# Interface edits in an antibody Fv designed against the acetolactate synthase small subunit

The target is the acetolactate synthase small subunit from Gammaproteobacteria.

Target sequence: MLSGKIMLVKIQASGYGRDEVKRNTEIFRGQIIDVTPSLYTVQLAGTSDKLDAFLASIRDVAKIVEVARSGVVGLSRGDKIMR

Starting Fv, with heavy (HC) and light (LC) chains each numbered sequentially: VH: EVQLVESGGGLVQPGGSLRLSCAASGFTFSYSYMNWVRQAPGKGLEWVGEIKNKADGGTTHYAESVKGRFTISRDDSKNSLYLQMNSLKTEDTAVYYCARARVFYLEGILIRKQLYPWGQGTTVTVSS VL: DIVMTQTPLSLSVTPGQPASISCKSSQSLLNHPRVTALNWVLQKPGQSPQRLIYEVSYRASGVPDRFSGSGSGTDFTLKISRVEAEDVGVYYCMQSFSLYTFGQGTKLEIK

Modelled complex:
Amino acid sequence: MLSGKIMLVKIQASGYGRDEVKRNTEIFRGQIIDVTPSLYTVQLAGTSDKLDAFLASIRDVAKIVEVARSGVVGLSRGDKIMR
Amino acid sequence: EVQLVESGGGLVQPGGSLRLSCAASGFTFSYSYMNWVRQAPGKGLEWVGEIKNKADGGTTHYAESVKGRFTISRDDSKNSLYLQMNSLKTEDTAVYYCARARVFYLEGILIRKQLYPWGQGTTVTVSS
Amino acid sequence: DIVMTQTPLSLSVTPGQPASISCKSSQSLLNHPRVTALNWVLQKPGQSPQRLIYEVSYRASGVPDRFSGSGSGTDFTLKISRVEAEDVGVYYCMQSFSLYTFGQGTKLEIK
């Protein structure tokens, strides 16, 4: 079973914290979809474990302001086609 | 801000014992792995050992040169890291630094470690 | 244990000239497709070690852009495009793939 969610997270960060948000977004294959002088909004797709790990990776260096997650979507693995 | 302050260094004879402390502030100590790194006079940096956070088992690892003689411990309630040094040798003469390691997981696998910041160091001299 | 080998061990540079330091690991430091566990640490005279570059090429906070890191697998390089007097010190590469191992250090001096 292949499954995933989309998360949008608004992050307040300054100085080195902004650099860490950018680096962890890159590592997790997320995308920064909005930027202000004090905020990044990150879009990240993956399993709940991946999304939670991303939030954990930045909590020491930045403030998580808002989080929104979709419901789970899934497809079968390989050549199997679900009905 | 993030600070690491070592203490407990001094002069000790070969075969003696000494206990070093590192007081931490400005970060969540209980999430971090903690490390000791030493530097003999005029020499390079040598990693001494690491203690994991409690969530990851609280286990320790040591450089071969100190195994069986040195013991690392931590007290998360006091934000403190310790190094108990026994059976000291002249080769243990060094400045001892404590250093924080931030660890990062992706899907249960540790994929990054960042060893910073470092304390100011405390000097241990083993001499007869 | 992962062995880290630096060359040269000592480097004397005229101010304004470039400098290059090589670091070689005894095994690959690729920990994740986007993370290679190779770091550079600087110890200025009379100071504690400080993080200079992490994960091959990422500059630590406050590090000028004249410092750059590169490499992959087992071969890594630190470059200073224009050496300044404040750059004197000992440069260590450090692997963070399996525990930690430092190179021997490269002492940078002004000629």

All structures and outcomes here are computed predictions, not laboratory measurements.

## 1. HC Arg112Phe and LC Tyr58Phe

HC Arg112 forms a salt bridge with target Glu20, hydrogen-bonds to Asn24 and rests against Ile27, close to the like-charged Arg23. LC Tyr58 lies against target Arg23 and hydrogen-bonds to it and Glu26. With phenylalanine at both positions, the variant is predicted to bind less tightly than the starting design, which remains the incumbent, or best design so far. It cannot be placed reliably on the target; lost polar contacts at either site could be responsible.

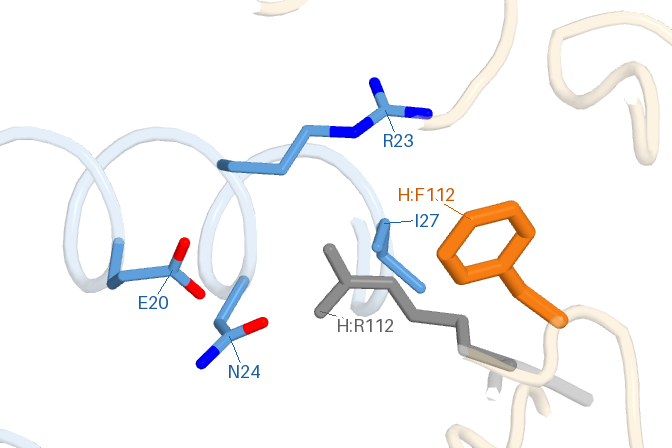
HC Arg112Phe near target Glu20, Arg23, Asn24 and Ile27, with the old side chain gray, the new one orange and target residues blue. Only one of the repeated predictions is pictured each time, with dashes for its possible hydrogen bonds; only those that persist from model to model count as bonds in the text.

## 2. HC Gln114Arg

HC Gln114 hydrogen-bonds to target Glu20. With arginine here, predicted affinity is lower than the incumbent's. The binding geometry is uncertain, but a long cation may fit poorly at this position, with HC Arg102 and Arg112 already engaging the same carboxylate.

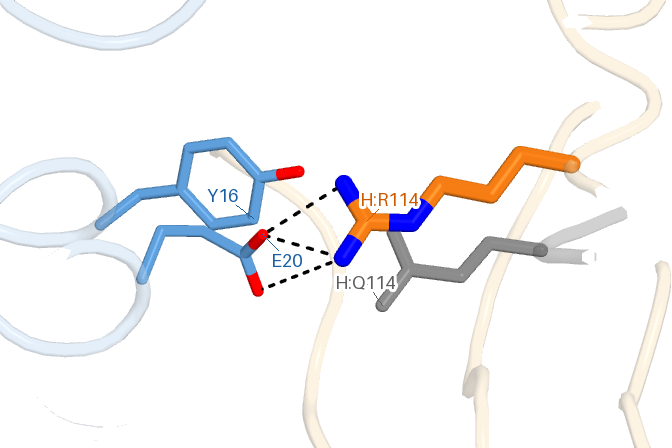
HC Gln114Arg near target Tyr16 and Glu20.

## 3. LC Tyr58Phe

This edit removes only the hydroxyl through which LC Tyr58 bonds to target Arg23 and Glu26. Once it is made, the modelled interaction is about as strong as before, and the incumbent stays. The ring still lies against Arg23, so the hydroxyl appears dispensable, which points to HC Arg112Phe as the likely liability in variant 1.

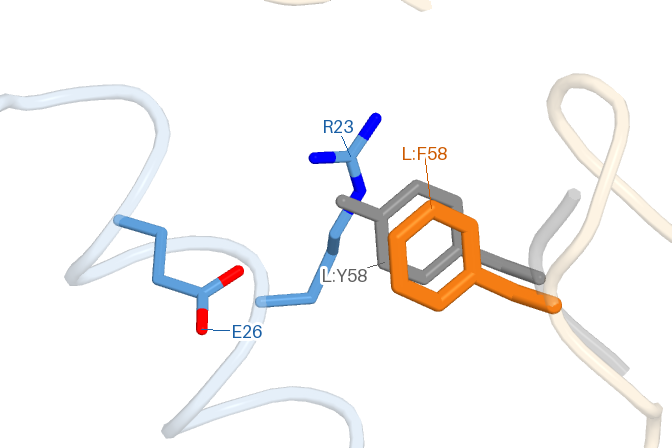
LC Tyr58Phe beside target Arg23 and Glu26.

## 4. HC Lys113Arg and HC Gln114Pro

In the third heavy-chain binding loop, HC Lys113 has no persistent target contact, while HC Gln114 bonds to target Glu20. The variant is predicted to bind more tightly and becomes the incumbent.

HC Arg113 takes over the salt bridge to target Glu20 and the hydrogen bond to Asn24 from HC Arg112, which no longer sits near target Arg23. HC Phe104 gains packing against target Phe28, and HC Leu106 against target Ile27. HC Pro114 makes no lasting contact but may shape the loop. Reduced repulsion and better packing plausibly explain the gain, though neither edit can be credited alone.

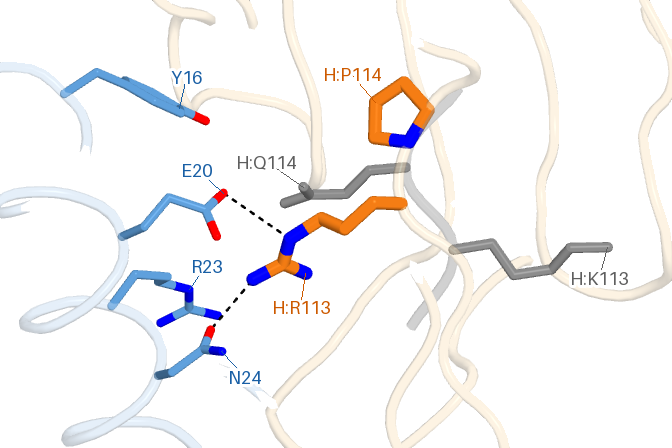
HC Lys113Arg and Gln114Pro with target Tyr16, Glu20, Arg23 and Asn24.

## 5. HC Val103Ile and LC Ser98Asn

Neither HC Val103 nor LC Ser98, each in its chain's third binding loop, consistently touches the target. The variant's computed affinity is higher, and both edits are carried forward. The new residues make no stable contact either, so contacts do not explain the gain.

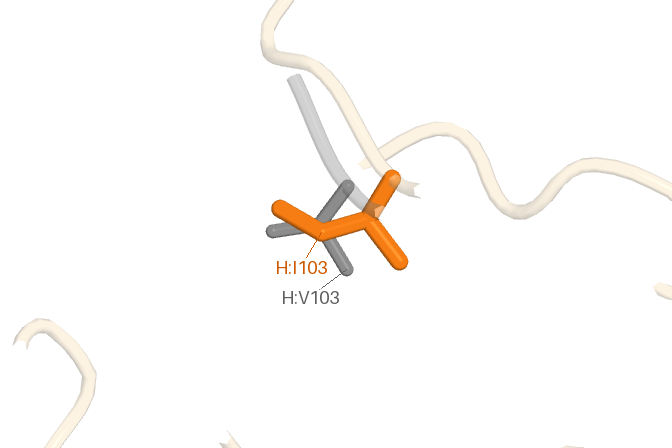
HC Val103Ile, with no target residue near enough to draw.

## 6. LC Val35Ala

LC Val35, in the first light-chain loop, rests against target Ile27. Once it is shortened to alanine, the predicted interaction is weakened, and valine is kept. Alanine loses that contact, although LC Tyr54 gains a hydrogen bond to target Glu20. Valine's branched side chain probably helps bury the hydrophobic Ile27.

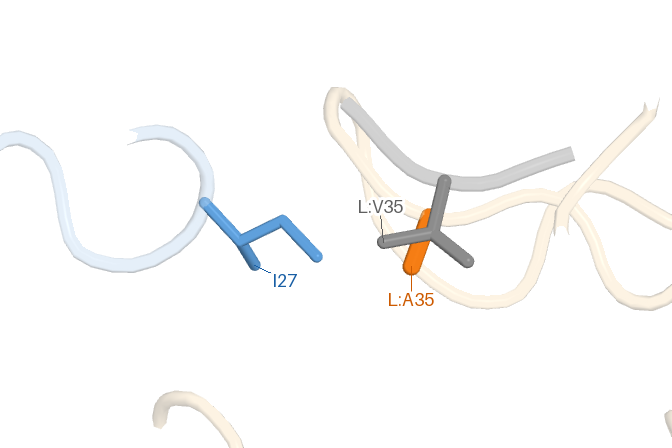
LC Val35Ala beside target Ile27.

## 7. LC Arg34Leu and LC Ser61Tyr

LC Arg34 makes a backbone hydrogen bond to target Arg23, bonds to the backbone of Ile27 and lies against Arg29 despite their like charges. LC Ser61 touches target Tyr16. The variant is predicted to bind far less tightly than the incumbent and is set aside. No dependable pose emerges; leucine's lack of polar groups, tyrosine's bulk or both may be at fault.

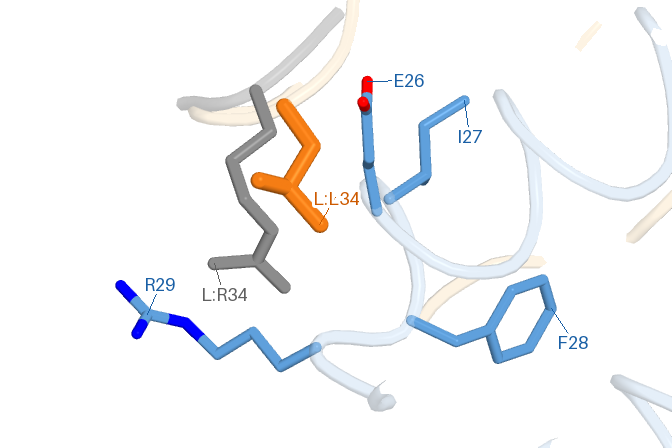
LC Arg34Leu, overlaid on the earlier design's pose, with target Glu26, Ile27, Phe28 and Arg29.

## 8. LC Asn31Pro

LC Asn31 has no regular contact with the target. With proline here, predicted affinity is higher, and the variant becomes the incumbent. Proline likewise makes no lasting contact. It may stiffen the loop bearing LC Arg34 and Val35, but the contacts themselves offer no explanation.

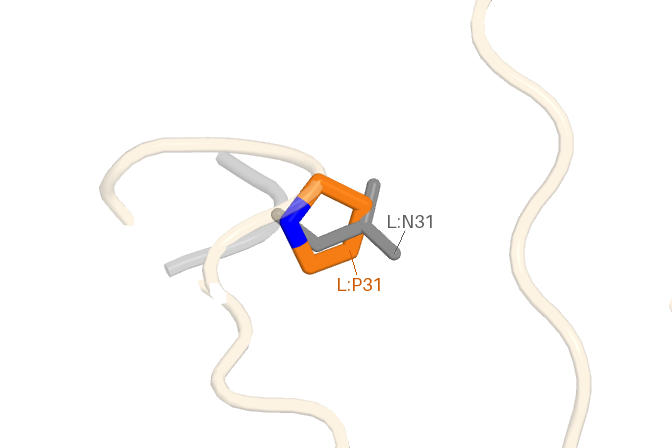
LC Asn31Pro, with no target residue within drawing range.

## 9. HC Arg113Ser

HC Arg113 pairs with target Glu20 and hydrogen-bonds to Asn24. Once serine replaces it, the modelled interaction is severely undermined, so arginine stays. Serine hydrogen-bonds to target Glu20 and Arg23, and the wider interface shifts: HC Arg102 and Phe104 gain packing, while HC Tyr31, LC Arg34 and LC Arg51 lose contacts. A short, neutral side chain apparently cannot substitute for the salt bridge.

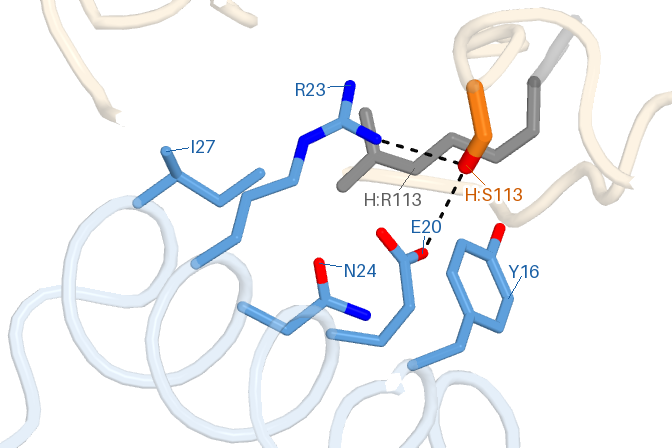
HC Arg113Ser among target Tyr16, Glu20, Arg23, Asn24 and Ile27.

## 10. LC Ser96Asn

LC Ser96, in the third light-chain loop, does not steadily engage the target. The asparagine variant is predicted to bind more tightly and becomes the incumbent. LC Asn96 also lacks a stable contact, but HC Arg102 and Tyr116 gain packing against target Tyr16, and LC Arg51 trades its hydrogen bond to Tyr16 for a salt bridge with target Asp19. HC Arg113 releases target Asn24, and LC Ser61 leaves Tyr16. The benefit is presumably indirect, arising from this rearrangement.

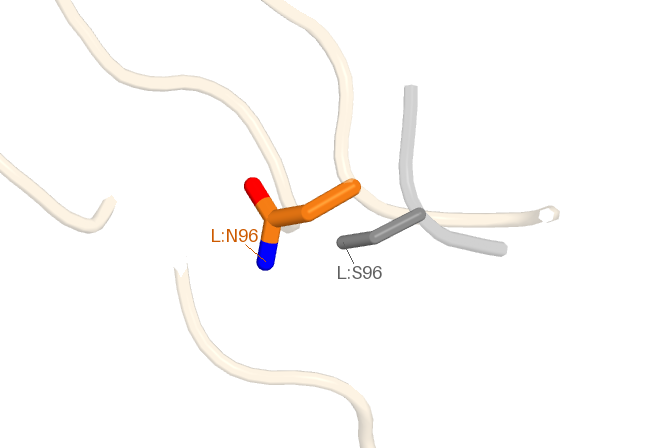
LC Ser96Asn, with no target residue close enough to show.

## 11. HC Arg113His and LC Arg34Leu

HC Arg113 forms a salt bridge with target Glu20, while LC Arg34 contacts target Arg23, Ile27 and Arg29. The variant's expected affinity is far lower than the incumbent's, and neither edit is kept. Its placement is unresolved, and the effects of losing each arginine cannot be separated here.

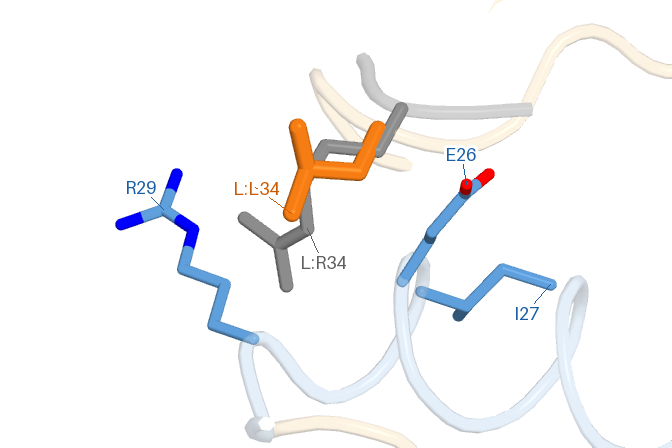
LC Arg34Leu near target Glu26, Ile27 and Arg29.

## 12. HC Arg113His

Here only HC Arg113, the partner of target Glu20, changes. Once histidine is introduced, the predicted interaction is greatly weakened, and the incumbent stands. Histidine only grazes Glu20. LC Arg51 and Ser61 recover their earlier contacts with target Tyr16, but HC Tyr31, Arg102 and Phe104 lose some packing. Shorter and mostly uncharged, histidine probably cannot sustain the salt bridge. This edit alone could account for variant 11, leaving the cost of LC Arg34Leu unknown.

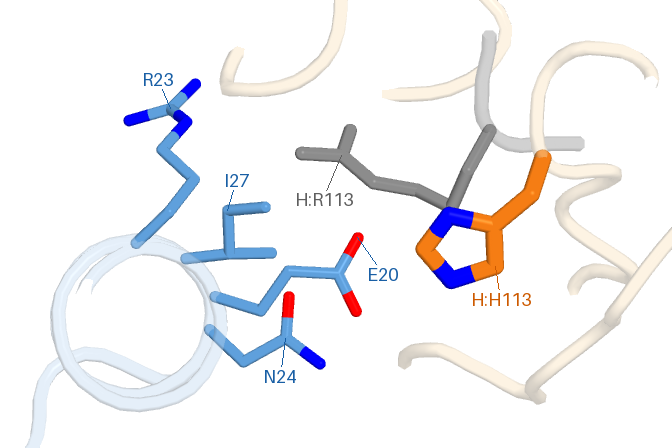
HC Arg113His with target Glu20, Arg23, Asn24 and Ile27.

## 13. HC Phe104Glu and HC Tyr105Ile

HC Phe104 nestles against target Asn24, Phe28 and Ser57, whereas HC Tyr105 merely brushes target Phe28 and Ala53. The variant is predicted to bind far less tightly and is dropped. Its contacts cannot be assigned reliably. A carboxylate in place of a ring beside Phe28 is plausibly costly, though isoleucine may contribute.

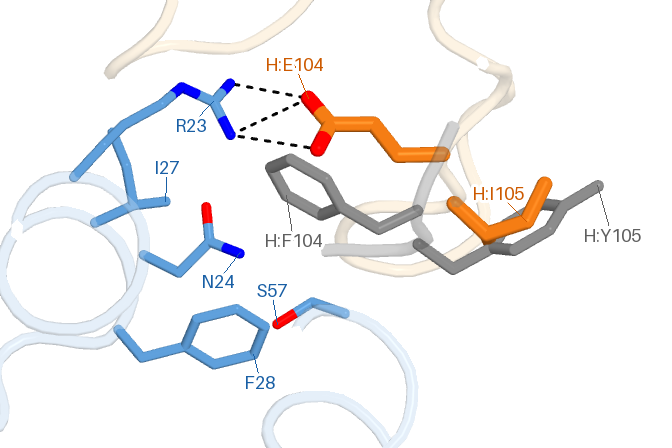
HC Phe104Glu and Tyr105Ile with target Arg23, Asn24, Ile27, Phe28 and Ser57.

## 14. HC Arg113Phe

This edit puts an aromatic ring where HC Arg113 pairs with target Glu20. Computed affinity is far lower than the incumbent's, and arginine is retained. No trustworthy pose results, but together with serine and histidine, the outcome suggests that this position needs reach and positive charge, which bulk cannot replace.

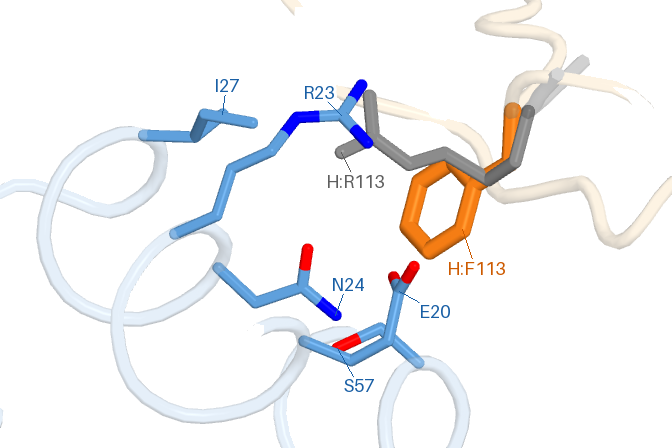
HC Arg113Phe near target Glu20, Arg23, Asn24, Ile27 and Ser57.

## 15. LC Arg34Asn and LC Asn98Ser

LC Arg34 hydrogen-bonds with target Arg23 and Ile27 and leans on Arg29; LC Asn98, here returned to serine, has no persistent contact. Once both edits are made, the modelled interaction is weakened, and neither is kept. LC Asn34 preserves the hydrogen bonds but lies against target Ile27 instead of Arg29. The loss may reflect that exchange, the partial reversal of variant 5, or both.

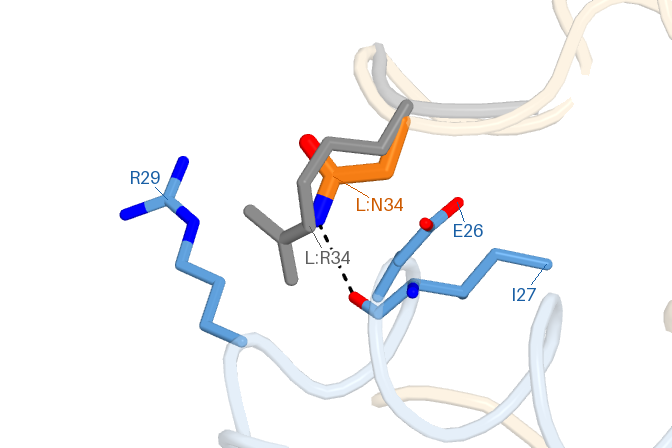
LC Arg34Asn beside target Glu26, Ile27 and Arg29.

## 16. HC Leu106Met and LC Glu55Met

HC Leu106 covers target Ile27 and Phe28, and LC Glu55 lies against target Arg23 in a salt bridge. The double-methionine variant is predicted to bind far less tightly, leaving the incumbent in place. Its orientation is uncertain. Losing the countercharge to Arg23 is a plausible cause, but a poorer hydrophobic fit cannot be excluded.

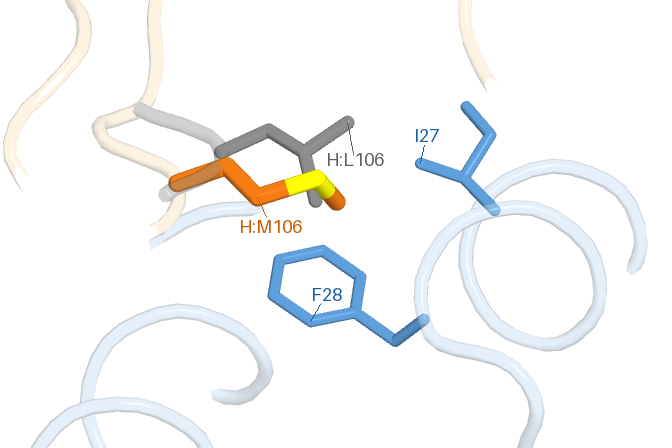
HC Leu106Met beside target Ile27 and Phe28.

## 17. HC Arg102Tyr and LC Arg34Trp

HC Arg102 packs among target Tyr16, Glu20, Asp60 and Val61, forms salt bridges with the acidic residues and bonds to the Ser57 backbone. LC Arg34 engages target Arg23, Ile27 and Arg29. The variant's predicted affinity is far lower, and the incumbent is retained.

HC Tyr102 keeps the packing and backbone bond and adds a hydrogen bond to target Asn24, but forfeits the salt bridges. LC Trp34 still contacts target Arg23 and Arg29 but loses the bond to Ile27. Lost charge pairing is a likely cause, although neither edit is isolated.

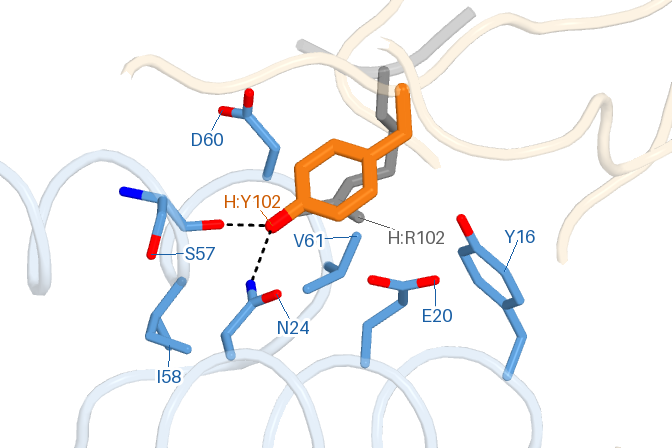
HC Arg102Tyr among target Tyr16, Glu20, Asn24, Ser57, Asp60 and Val61.

## What the target asks of a binder

The best design overall is variant 10, predicted to bind far more tightly than the start, with a confidently modelled interface. It carries HC Val103Ile, Lys113Arg and Gln114Pro, and LC Asn31Pro, Ser96Asn and Ser98Asn.

Final sequence: VH: EVQLVESGGGLVQPGGSLRLSCAASGFTFSYSYMNWVRQAPGKGLEWVGEIKNKADGGTTHYAESVKGRFTISRDDSKNSLYLQMNSLKTEDTAVYYCARARIFYLEGILIRRPLYPWGQGTTVTVSS VL: DIVMTQTPLSLSVTPGQPASISCKSSQSLLPHPRVTALNWVLQKPGQSPQRLIYEVSYRASGVPDRFSGSGSGTDFTLKISRVEAEDVGVYYCMQNFNLYTFGQGTKLEIK

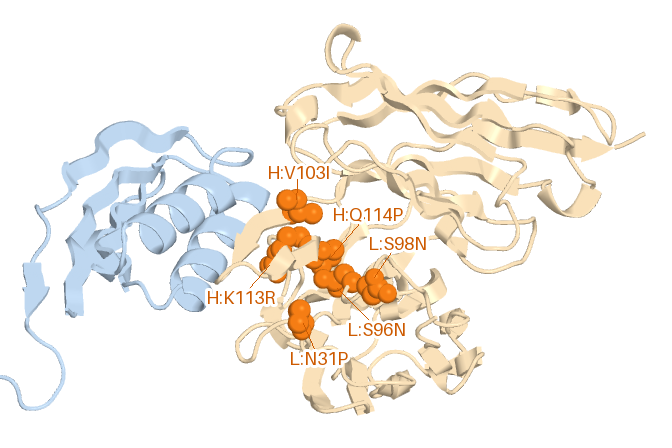
The final complex, with the target pale blue, the binder pale orange and side chains that differ from the start as orange spheres.

The predictions favor long, positive side chains facing target Glu20 and Asp60. The evidence is clearest for HC Arg113, where serine, histidine and phenylalanine each cause a large predicted loss; support for HC Arg102 comes from its contacts and a paired edit. Charge matching continues with LC Glu55 opposite target Arg23 and LC Arg51 opposite target Asp19. Placement matters, since arginine at HC 114 is disfavored.

Around target Ile27 and Phe28, the predictions favor hydrophobic cover from HC Phe104, HC Leu106 and LC Val35, though only the valine is tested alone. At LC 58, a ring without a hydroxyl suffices. LC Arg34 is prudently kept, as every variant replacing it fares worse, albeit always alongside another edit. Loop residues without direct contacts also matter, notably LC Pro31 and Asn96. The changes to avoid, on these predictions, are those that leave the target's charged residues without their partners, or that shrink or add charge to the side chains covering its hydrophobic patch.